Mutating a minibinder against a NUDIX hydrolase

The target was a NUDIX hydrolase from the Terrabacteria group, or possibly one domain of it: MTVRCIMVFLYKWQNGEPRYLLLKRNPKLGGYWQPVTGFIDEPETNRHAALRELTEETGIEEYERVTDPNHYFFFDMNGTSCSVSVLAVEVTDPPEIEISFEHTECKWLSYEEARQTLYWENNVETLDKLHQQLLAQGKH

The starting binder had 64 residues and three helices: FEFDEESFRRILRIFNRIKEKPKKGNKDSFEEFEEMIQEALNSSGLTEEEKEMMKMFFLIFYYI

Predicted structure:
Amino acid sequence: MTVRCIMVFLYKWQNGEPRYLLLKRNPKLGGYWQPVTGFIDEPETNRHAALRELTEETGIEEYERVTDPNHYFFFDMNGTSCSVSVLAVEVTDPPEIEISFEHTECKWLSYEEARQTLYWENNVETLDKLHQQLLAQGKH
Amino acid sequence: FEFDEESFRRILRIFNRIKEKPKKGNKDSFEEFEEMIQEALNSSGLTEEEKEMMKMFFLIFYYI
Repeated sequence: MTVRCIMVFLYKWQNGEPRYLLLKRNPKLGGYWQPVTGFIDEPETNRHAALRELTEETGIEEYERVTDPNHYFFFDMNGTSCSVSVLAVEVTDPPEIEISFEHTECKWLSYEEARQTLYWENNVETLDKLHQQLLAQGKH
Repeated sequence: FEFDEESFRRILRIFNRIKEKPKKGNKDSFEEFEEMIQEALNSSGLTEEEKEMMKMFFLIFYYI
């Protein structure tokens, strides 16, 4: 059985560079820093799941664009395969982030800060690929 | 068996209300999480089969 998950990097442009939102998990849930994540609720699309989780975890309802970094990965948990689809969401002048009880704080971080703060190696790899894509395309 | 977001969120709310207990010995954070999730599941009204499947999603959730 494969469990389908979504990972969402929320970013904004500041001084010509992208800054990324990371959330710190509640200590009861491991206490590590992550992007927005969740399960894909059948039969929803990756895009629908990403936007739903984004709103649920941050309160963000309006965005400039959804960016697909063309990246996904897998991990195993006790014999269950987990598939993680990745999307990124751009915002302009977002309101104050409204975190859920699943998290205790959030930060807007530069690329270098974010990659040093993320706990999981697969999250770092994903951020690296997204960041290179954004630098190559530039701010629209 | 499909992921049920409504049940998952309900159990997560139960979990959030459970008081953390004093540590017994050198339990790590994952062991504490697992115990608290089991307590939440036992309070949920789910069948034993439903609890076992839901627990799998919570173990994944700890890492994602």

The site on the target included a largely hydrophobic patch formed by Val3, Cys5, Phe39, Phe75, Met77 and Cys82, with Leu29, Tyr32 and Trp120 on nearby loops. Target Phe101 offered another nonpolar surface, and Glu53, Glu56, Glu57 and Glu102 formed an acidic cluster. The binder laid the end of its third helix across the patch, with its first helix alongside.

All structures here were computed, so every effect on binding is a prediction rather than a measurement. Each step mutated the template, meaning the best binder so far, and was compared with it.

Step 1 changed Phe8 to Tyr, Phe61 to His and Tyr63 to Arg, which decreased the predicted affinity. The binder shifted, and Tyr8 lay against target Met1 instead of Phe39. His61 added a hydrogen bond to target Glu102, while Arg63 kept the tyrosine's contacts and reached target Phe75. These gains may not have repaid the cost of placing a polar ring against target Leu29 and Phe39.

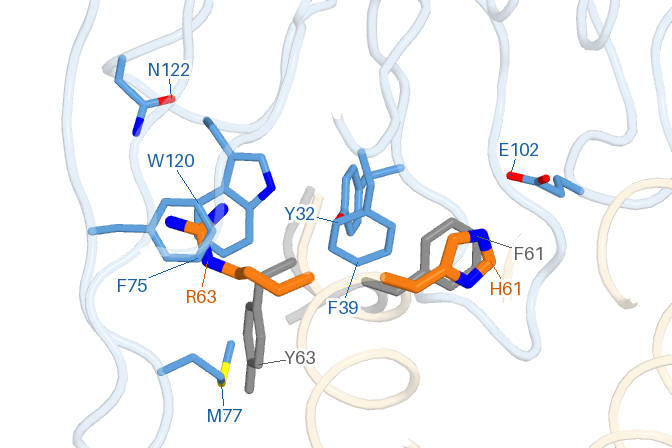
Binder Tyr63 to Arg and Phe61 to His near target Phe39, Glu102 and Trp120, with old side chains gray, new ones orange and target residues blue. Throughout, dashed lines are the polar contacts of just the one model drawn; some don't hold up in repeat predictions, and the text doesn't count them.

Step 2 changed Leu12 to Val, Ile18 to Leu, Phe33 to Tyr and Met53 to Asn, and the complex was predicted to be less tight. As the binder moved, position 12 left target Phe101 and Glu102 for Phe39 and Asp41, and Tyr33 left target Leu29 for Phe101. Leu18 and Asn53 lost their respective holds on target Lys28 and Met1, possibly explaining the decline.

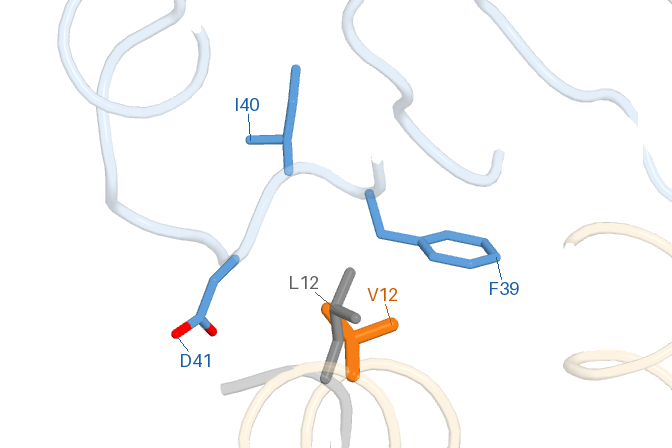
Binder Leu12 to Val near target Phe39 and Asp41, with the old binder laid onto the new pose.

With Asn16 to Gln, Leu59 to Gln, Tyr63 to Glu and Ile64 to Tyr in step 3, the modeled interaction was far weaker. No reliable placement emerged, so only the old contacts offered clues. Ile64 had nestled against target Cys5, Thr37 and Phe75, where tyrosine may have been too bulky. Glu63 also brought a negative charge to a position facing nonpolar target Met77 and Trp120.

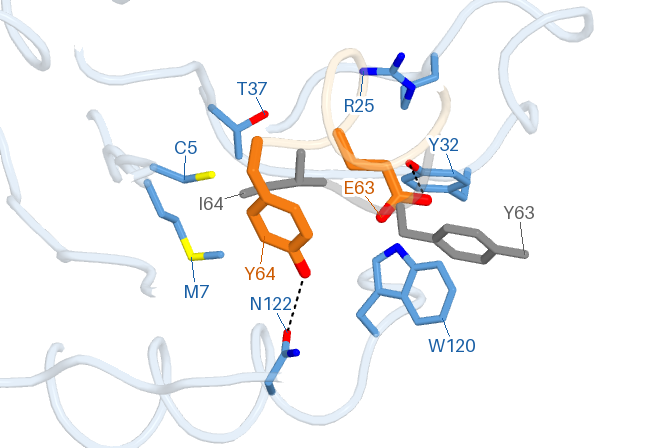
Binder Ile64 to Tyr and Tyr63 to Glu near target Cys5, Thr37 and Trp120.

In step 4, Arg9 to Gln, Asn16 to Leu and Tyr62 to His left the predicted affinity about unchanged, and the template was kept. Position 9 gave up its salt bridges to the acidic cluster for hydrogen bonds to target Asp41 and Glu42. Leu16 settled against target Phe39, while His62 retained a backbone hydrogen bond to target Arg25 but lost that to Tyr32. Gains and losses in the shifted pose seemed to cancel.

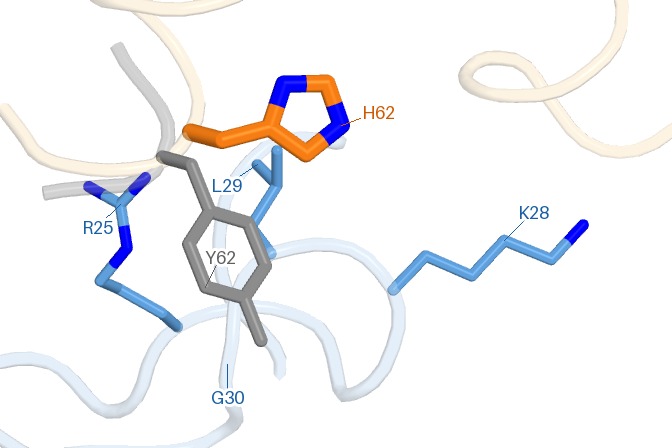
Binder Tyr62 to His near target Arg25 and Leu29.

Step 5 combined Phe15 to Glu, Phe57 to Tyr, Phe61 to Lys and Tyr62 to Gly, and the complex was predicted to be far less tight. The binder could not be placed with confidence. The original rings had collectively covered target Val3, Leu29 and Phe39. Adding charges there and removing a side chain probably sacrificed much of that hydrophobic burial.

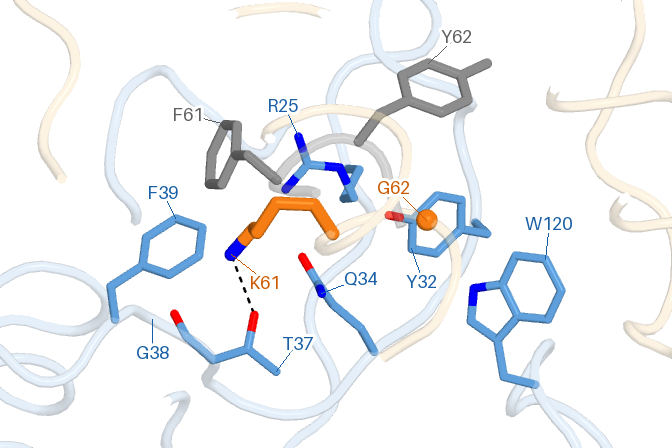
Binder Phe61 to Lys and Tyr62 to Gly near target Arg25, Tyr32 and Phe39.

Carrying Glu20 to Lys, Ile60 to Thr and Tyr62 to Arg, the step 6 binder formed a weaker modeled interaction. Lys20 gained a salt bridge to target Glu56, but Arg62 lost the backbone hydrogen bond to target Tyr32. Ile60 had touched target Val3, Phe39, Phe75, Met77 and Cys82, whereas the smaller, more polar threonine kept only Phe39. That loss plausibly outweighed the new charge pair.

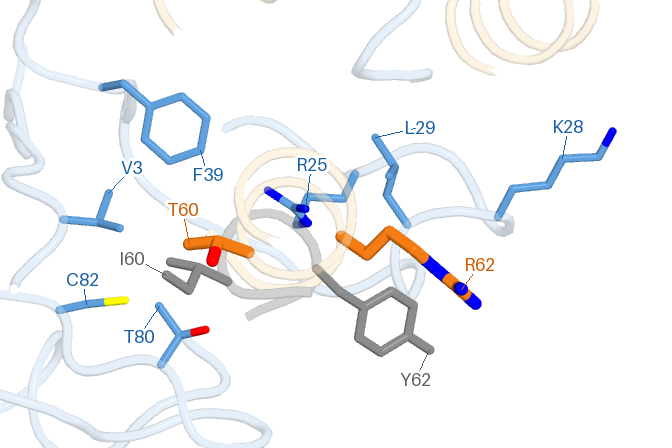
Binder Tyr62 to Arg and Ile60 to Thr near target Arg25, Phe39 and Cys82.

Step 7 changed Phe3 to Gln, Ile18 to Tyr, Phe57 to Val and Tyr63 to Lys, lowering the predicted affinity. Gln3 and Tyr18 had no lasting contacts, and Val57 retained target Phe39 but lost Val3. Lys63 still lay along target Met77 and Trp120 and added Phe75, suggesting that the cost arose elsewhere.

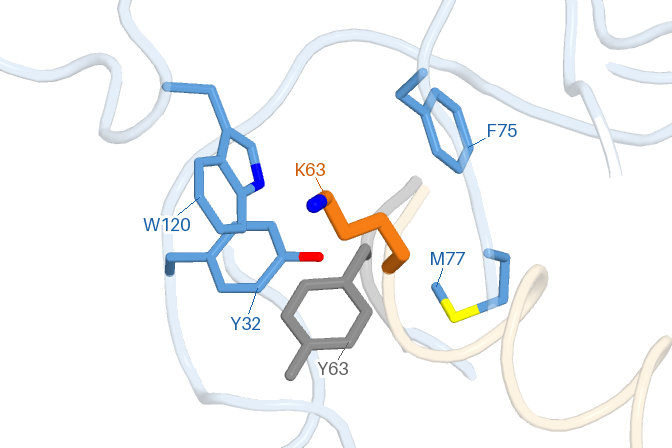
Binder Tyr63 to Lys near target Phe75, Met77 and Trp120.

In step 8, Glu20 to Met, Phe33 to Met, Leu59 to His and Tyr63 to Phe gave a complex predicted to be far less tight. Its arrangement was too uncertain to interpret. Position 63 lost only a hydroxyl, Leu59 had merely grazed the target, and positions 20 and 33 had rested on target Lys28 and Leu29. These contacts did not explain so large a drop.

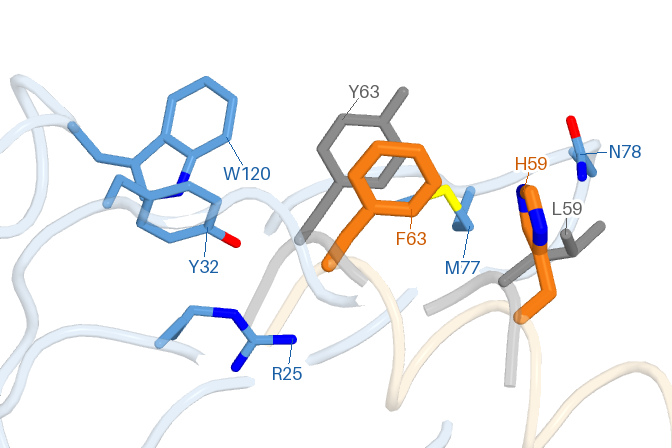
Binder Tyr63 to Phe and Leu59 to His near target Met77, Asn78 and Trp120.

With Phe1 to Gln, Lys19 to Arg, Tyr62 to Ile and Tyr63 to Arg in step 9, the modeled interaction was stronger, and this became the template. The pose shifted. Lys19 had lacked a steady partner, but Arg19 formed salt bridges with target Glu53, Glu57 and Glu102, despite lying near target Arg52. Ile62 kept its contacts with target Leu29 and Tyr32, while Gln1 stayed clear of the interface.

Arg63 lay along target Phe75, Met77 and Trp120 and added a backbone hydrogen bond to Trp120. Arginine can suit such a surface because its long stem and flat tip can lie against aromatic rings. Yet the same mutation had appeared in step 1, so the gain could not be assigned to it alone.

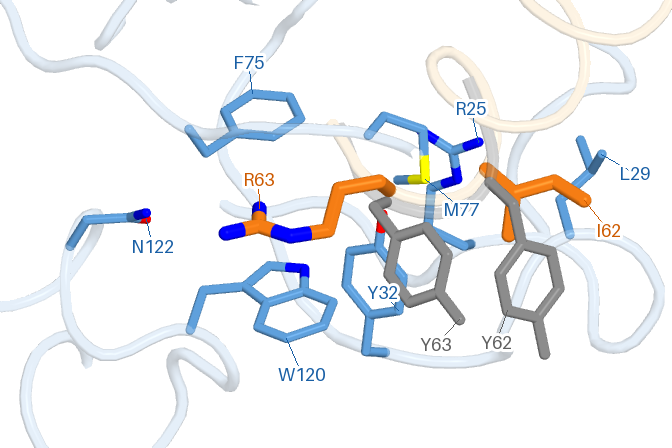
Binder Tyr63 to Arg and Tyr62 to Ile near target Leu29, Tyr32 and Trp120.

Step 10 changed Gln1 to Leu, Glu5 to Phe and Phe33 to Leu, which greatly decreased the predicted affinity. Leu1 remained unengaged, Phe5 lost the glutamate's contact with target Met1, and Leu33 still touched target Phe101. Salt bridges from binder Arg9 to target Glu42 and binder Glu34 to target Lys28 disappeared. The new hydrophobic groups gained no partners, though the size of the loss remained unexplained.

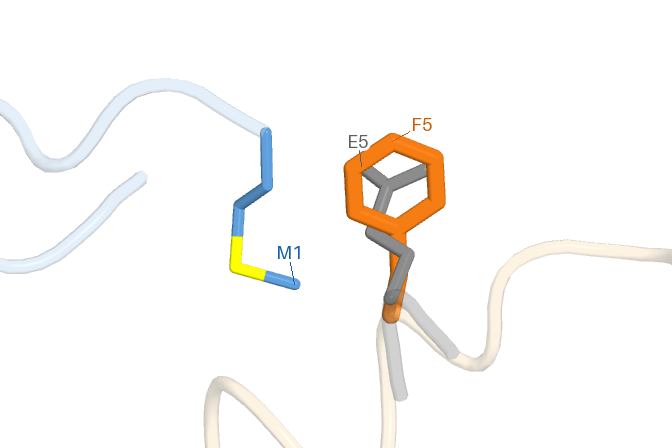
Binder Glu5 to Phe near target Met1.

Step 11 introduced Arg9 to Ala, Leu12 to Ile, Phe33 to Ala and Arg63 to Asp, and the complex was predicted to be far less tight. No dependable pose was found. The alanines removed the side chains that had met target Glu42 and Phe101. Short, negatively charged aspartate was also probably a poor substitute for arginine along target Phe75 and Trp120.

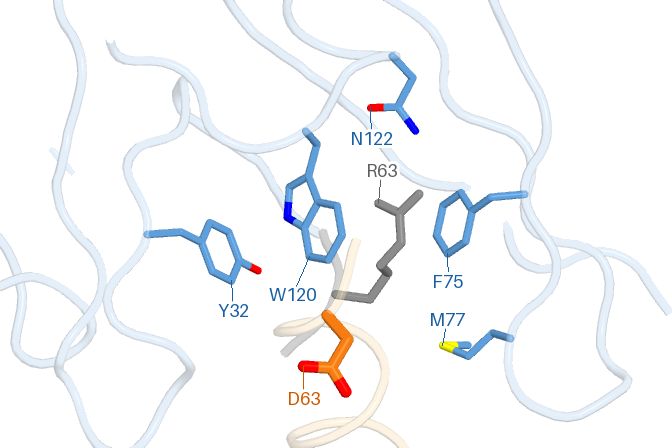
Binder Arg63 to Asp near target Phe75, Met77 and Trp120.

Carrying Arg9 to Asn, Lys23 to Asn and Glu34 to Thr, the step 12 binder made a weaker modeled interaction. Each mutation removed a salt bridge, to target Glu42, Glu56 and Lys28 respectively, and binder Arg13 also let go of target Asp41. The combined loss of complementary charges was a likely cause.

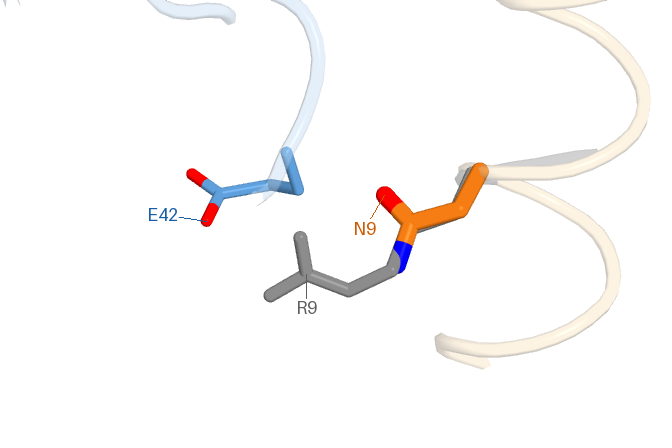
Binder Arg9 to Asn near target Glu42.

In step 13, Pro22 to Val, Phe30 to Ile and Phe57 to Leu increased the predicted affinity and were carried forward in a new template. Val22 stayed against target Phe101. Ile30 kept the ring's contacts with target Lys28, Leu29 and Phe101 and added Asn26, while Leu57 retained target Phe39 but released Val3. Binder Lys23 now touched Phe101 too. A closer fit around that ring may have helped, as might relieving the first helix of a proline.

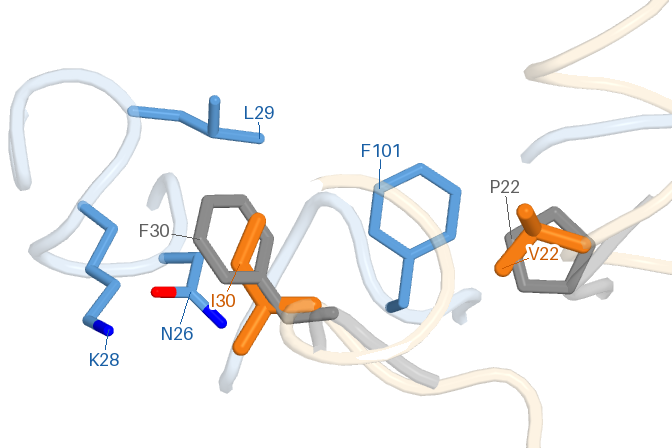
Binder Phe30 to Ile and Pro22 to Val near target Asn26, Leu29 and Phe101.

Step 14 made Asp28 to His, Ser29 to Asn, Phe33 to Leu and Leu57 to Phe, and the complex was predicted to be less tight. Asp28 had touched target Ser100 and hydrogen-bonded to the backbone of Phe101, whereas His28, like Asn29, only brushed Phe101. Leu33 stayed on that ring. Restoring Phe57 recovered target Val3, but apparently could not offset the loosened hold on the loop.

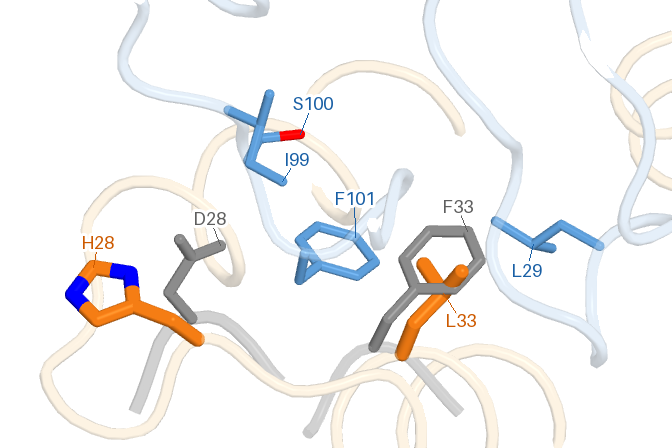
Binder Asp28 to His and Phe33 to Leu near target Ser100 and Phe101.

With Phe33 to His, Met56 to Val, Leu59 to Ile and Arg63 to Val in step 15, the modeled interaction was far weaker, and the binder's position was unresolved. Met56, Leu59 and Arg63 had all touched target Met77. Their replacements branch close to the backbone, which tends to disfavor helices and may have disturbed this part of the interface.

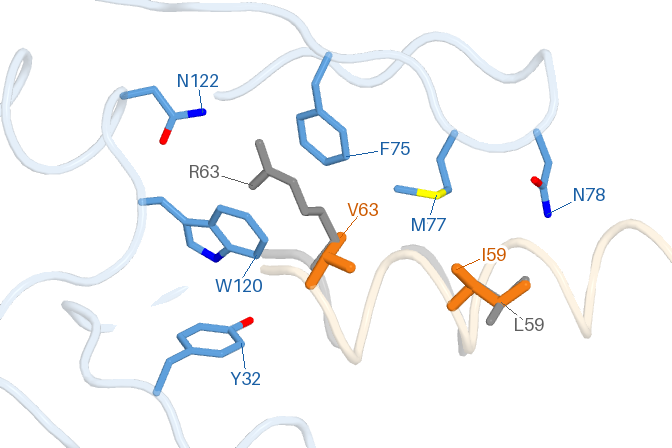
Binder Arg63 to Val and Leu59 to Ile near target Met77 and Trp120.

Step 16 changed Lys23 to Arg, Ser29 to Lys, Ile60 to Val and Phe61 to His, reducing the predicted affinity. Arg23 kept its charge but lost the lysine's salt bridges to the acidic cluster, and Lys29 remained peripheral. Val60 no longer reached target Val3 or Phe75, and His61 lost target Leu29 and Glu102. Thinner coverage of the hydrophobic patch probably contributed.

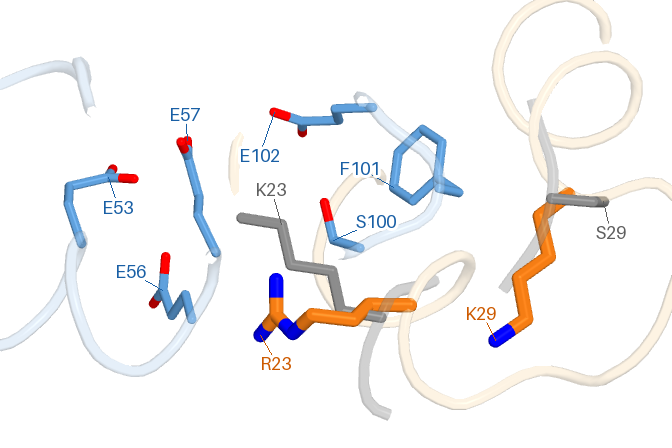
Binder Lys23 to Arg and Ser29 to Lys near target Glu56, Phe101 and Glu102.

In step 17, Arg19 to Lys, Leu59 to Asp and Ile60 to Val yielded a complex predicted to be less tight. Lys19 kept salt bridges to target Glu53 and Glu102 but lost Glu57. Asp59 only skimmed target Met77, where leucine had rested, and Val60 again fell short of target Val3 and Phe75. The recurrence suggested that isoleucine's extra carbon mattered.

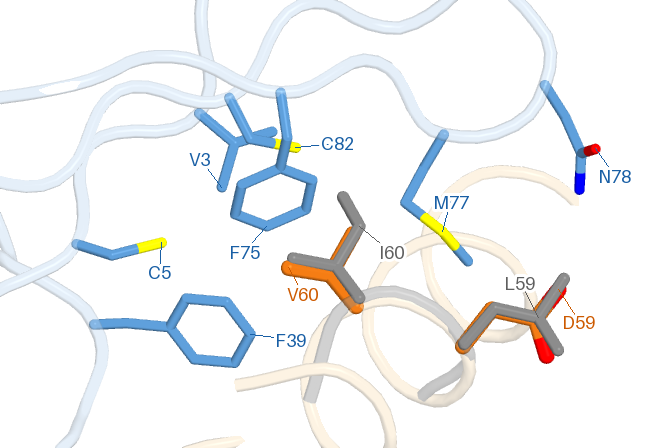
Binder Ile60 to Val and Leu59 to Asp near target Val3, Phe75 and Met77.

Carrying Phe3 to Leu, Phe8 to Leu, Phe33 to Leu and Ile62 to Phe, the step 18 binder had a far weaker modeled interaction. Leu8 lost target Val3, but Leu3 and Leu33 kept their partners, and Phe62 even added target Lys28. These modest changes explained little, although removing several rings may have unsettled the binder's own core.

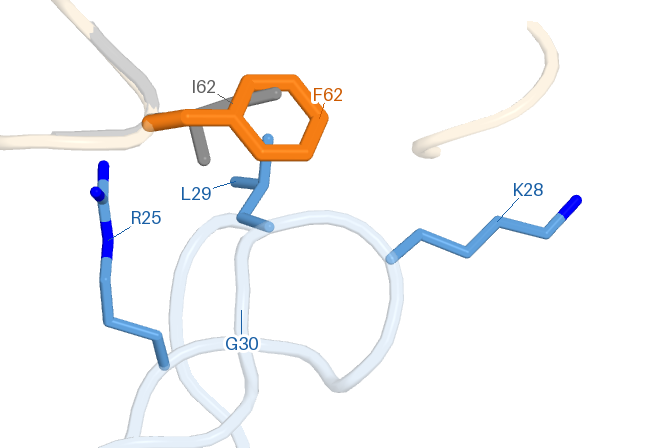
Binder Ile62 to Phe near target Lys28 and Leu29.

Step 19 changed Arg19 to Lys, Lys23 to Arg, Glu34 to Leu and Met56 to Leu, leaving the predicted affinity about the same and the template in place. Of the salt bridges from positions 19 and 23, only that from Lys19 to target Glu102 survived. Leu34 leaned on target Lys28, whose salt bridge passed to binder Glu31, and Leu56 preserved contact with target Met77 and Thr80. Individual charge pairs thus seemed replaceable.

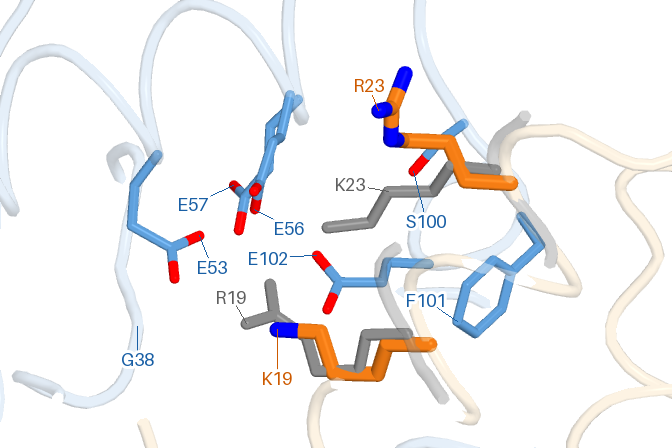
Binder Lys23 to Arg and Arg19 to Lys near target Glu56, Glu57 and Glu102.

The best design overall came from step 13 and also carried the step 9 mutations. It had a confidently modeled interface and was predicted to bind far better than the starting binder: QEFDEESFRRILRIFNRIREKVKKGNKDSIEEFEEMIQEALNSSGLTEEEKEMMKMLFLIFIRI

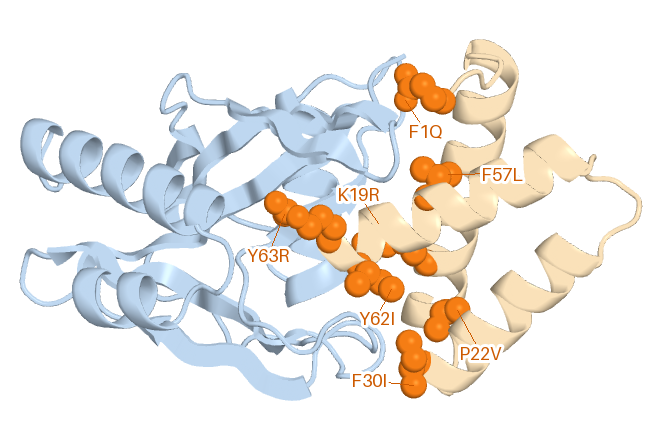
The final complex, with the target pale blue, the binder pale orange and side chains that differ from the start as orange spheres.

Because mutations always came in groups, the lessons for single positions remained inferences. The predictions favored a hydrophobic end to the binder's third helix, with Ile60 spanning target Val3, Phe39 and Phe75, Phe61 over target Leu29 and Phe39, and Ile64 against target Cys5 and Thr37. Backbone hydrogen bonds tied binder positions 61 to 64 to target Arg25, Tyr32, Gln34, Thr37 and Trp120. Isoleucine suited position 62, and the long arginine suited position 63.

Around this core, the predictions favored nonpolar binder Val22, Ile30 and Phe33 against target Phe101, with binder Asp28 bonding to its backbone. They also favored positive binder residues at 9, 13, 19 and 23 facing the target's acidic side chains, though the exact pairings could vary. They disfavored designs that shortened Ile60, made position 61 polar, replaced Phe33, or put an acidic residue at position 63.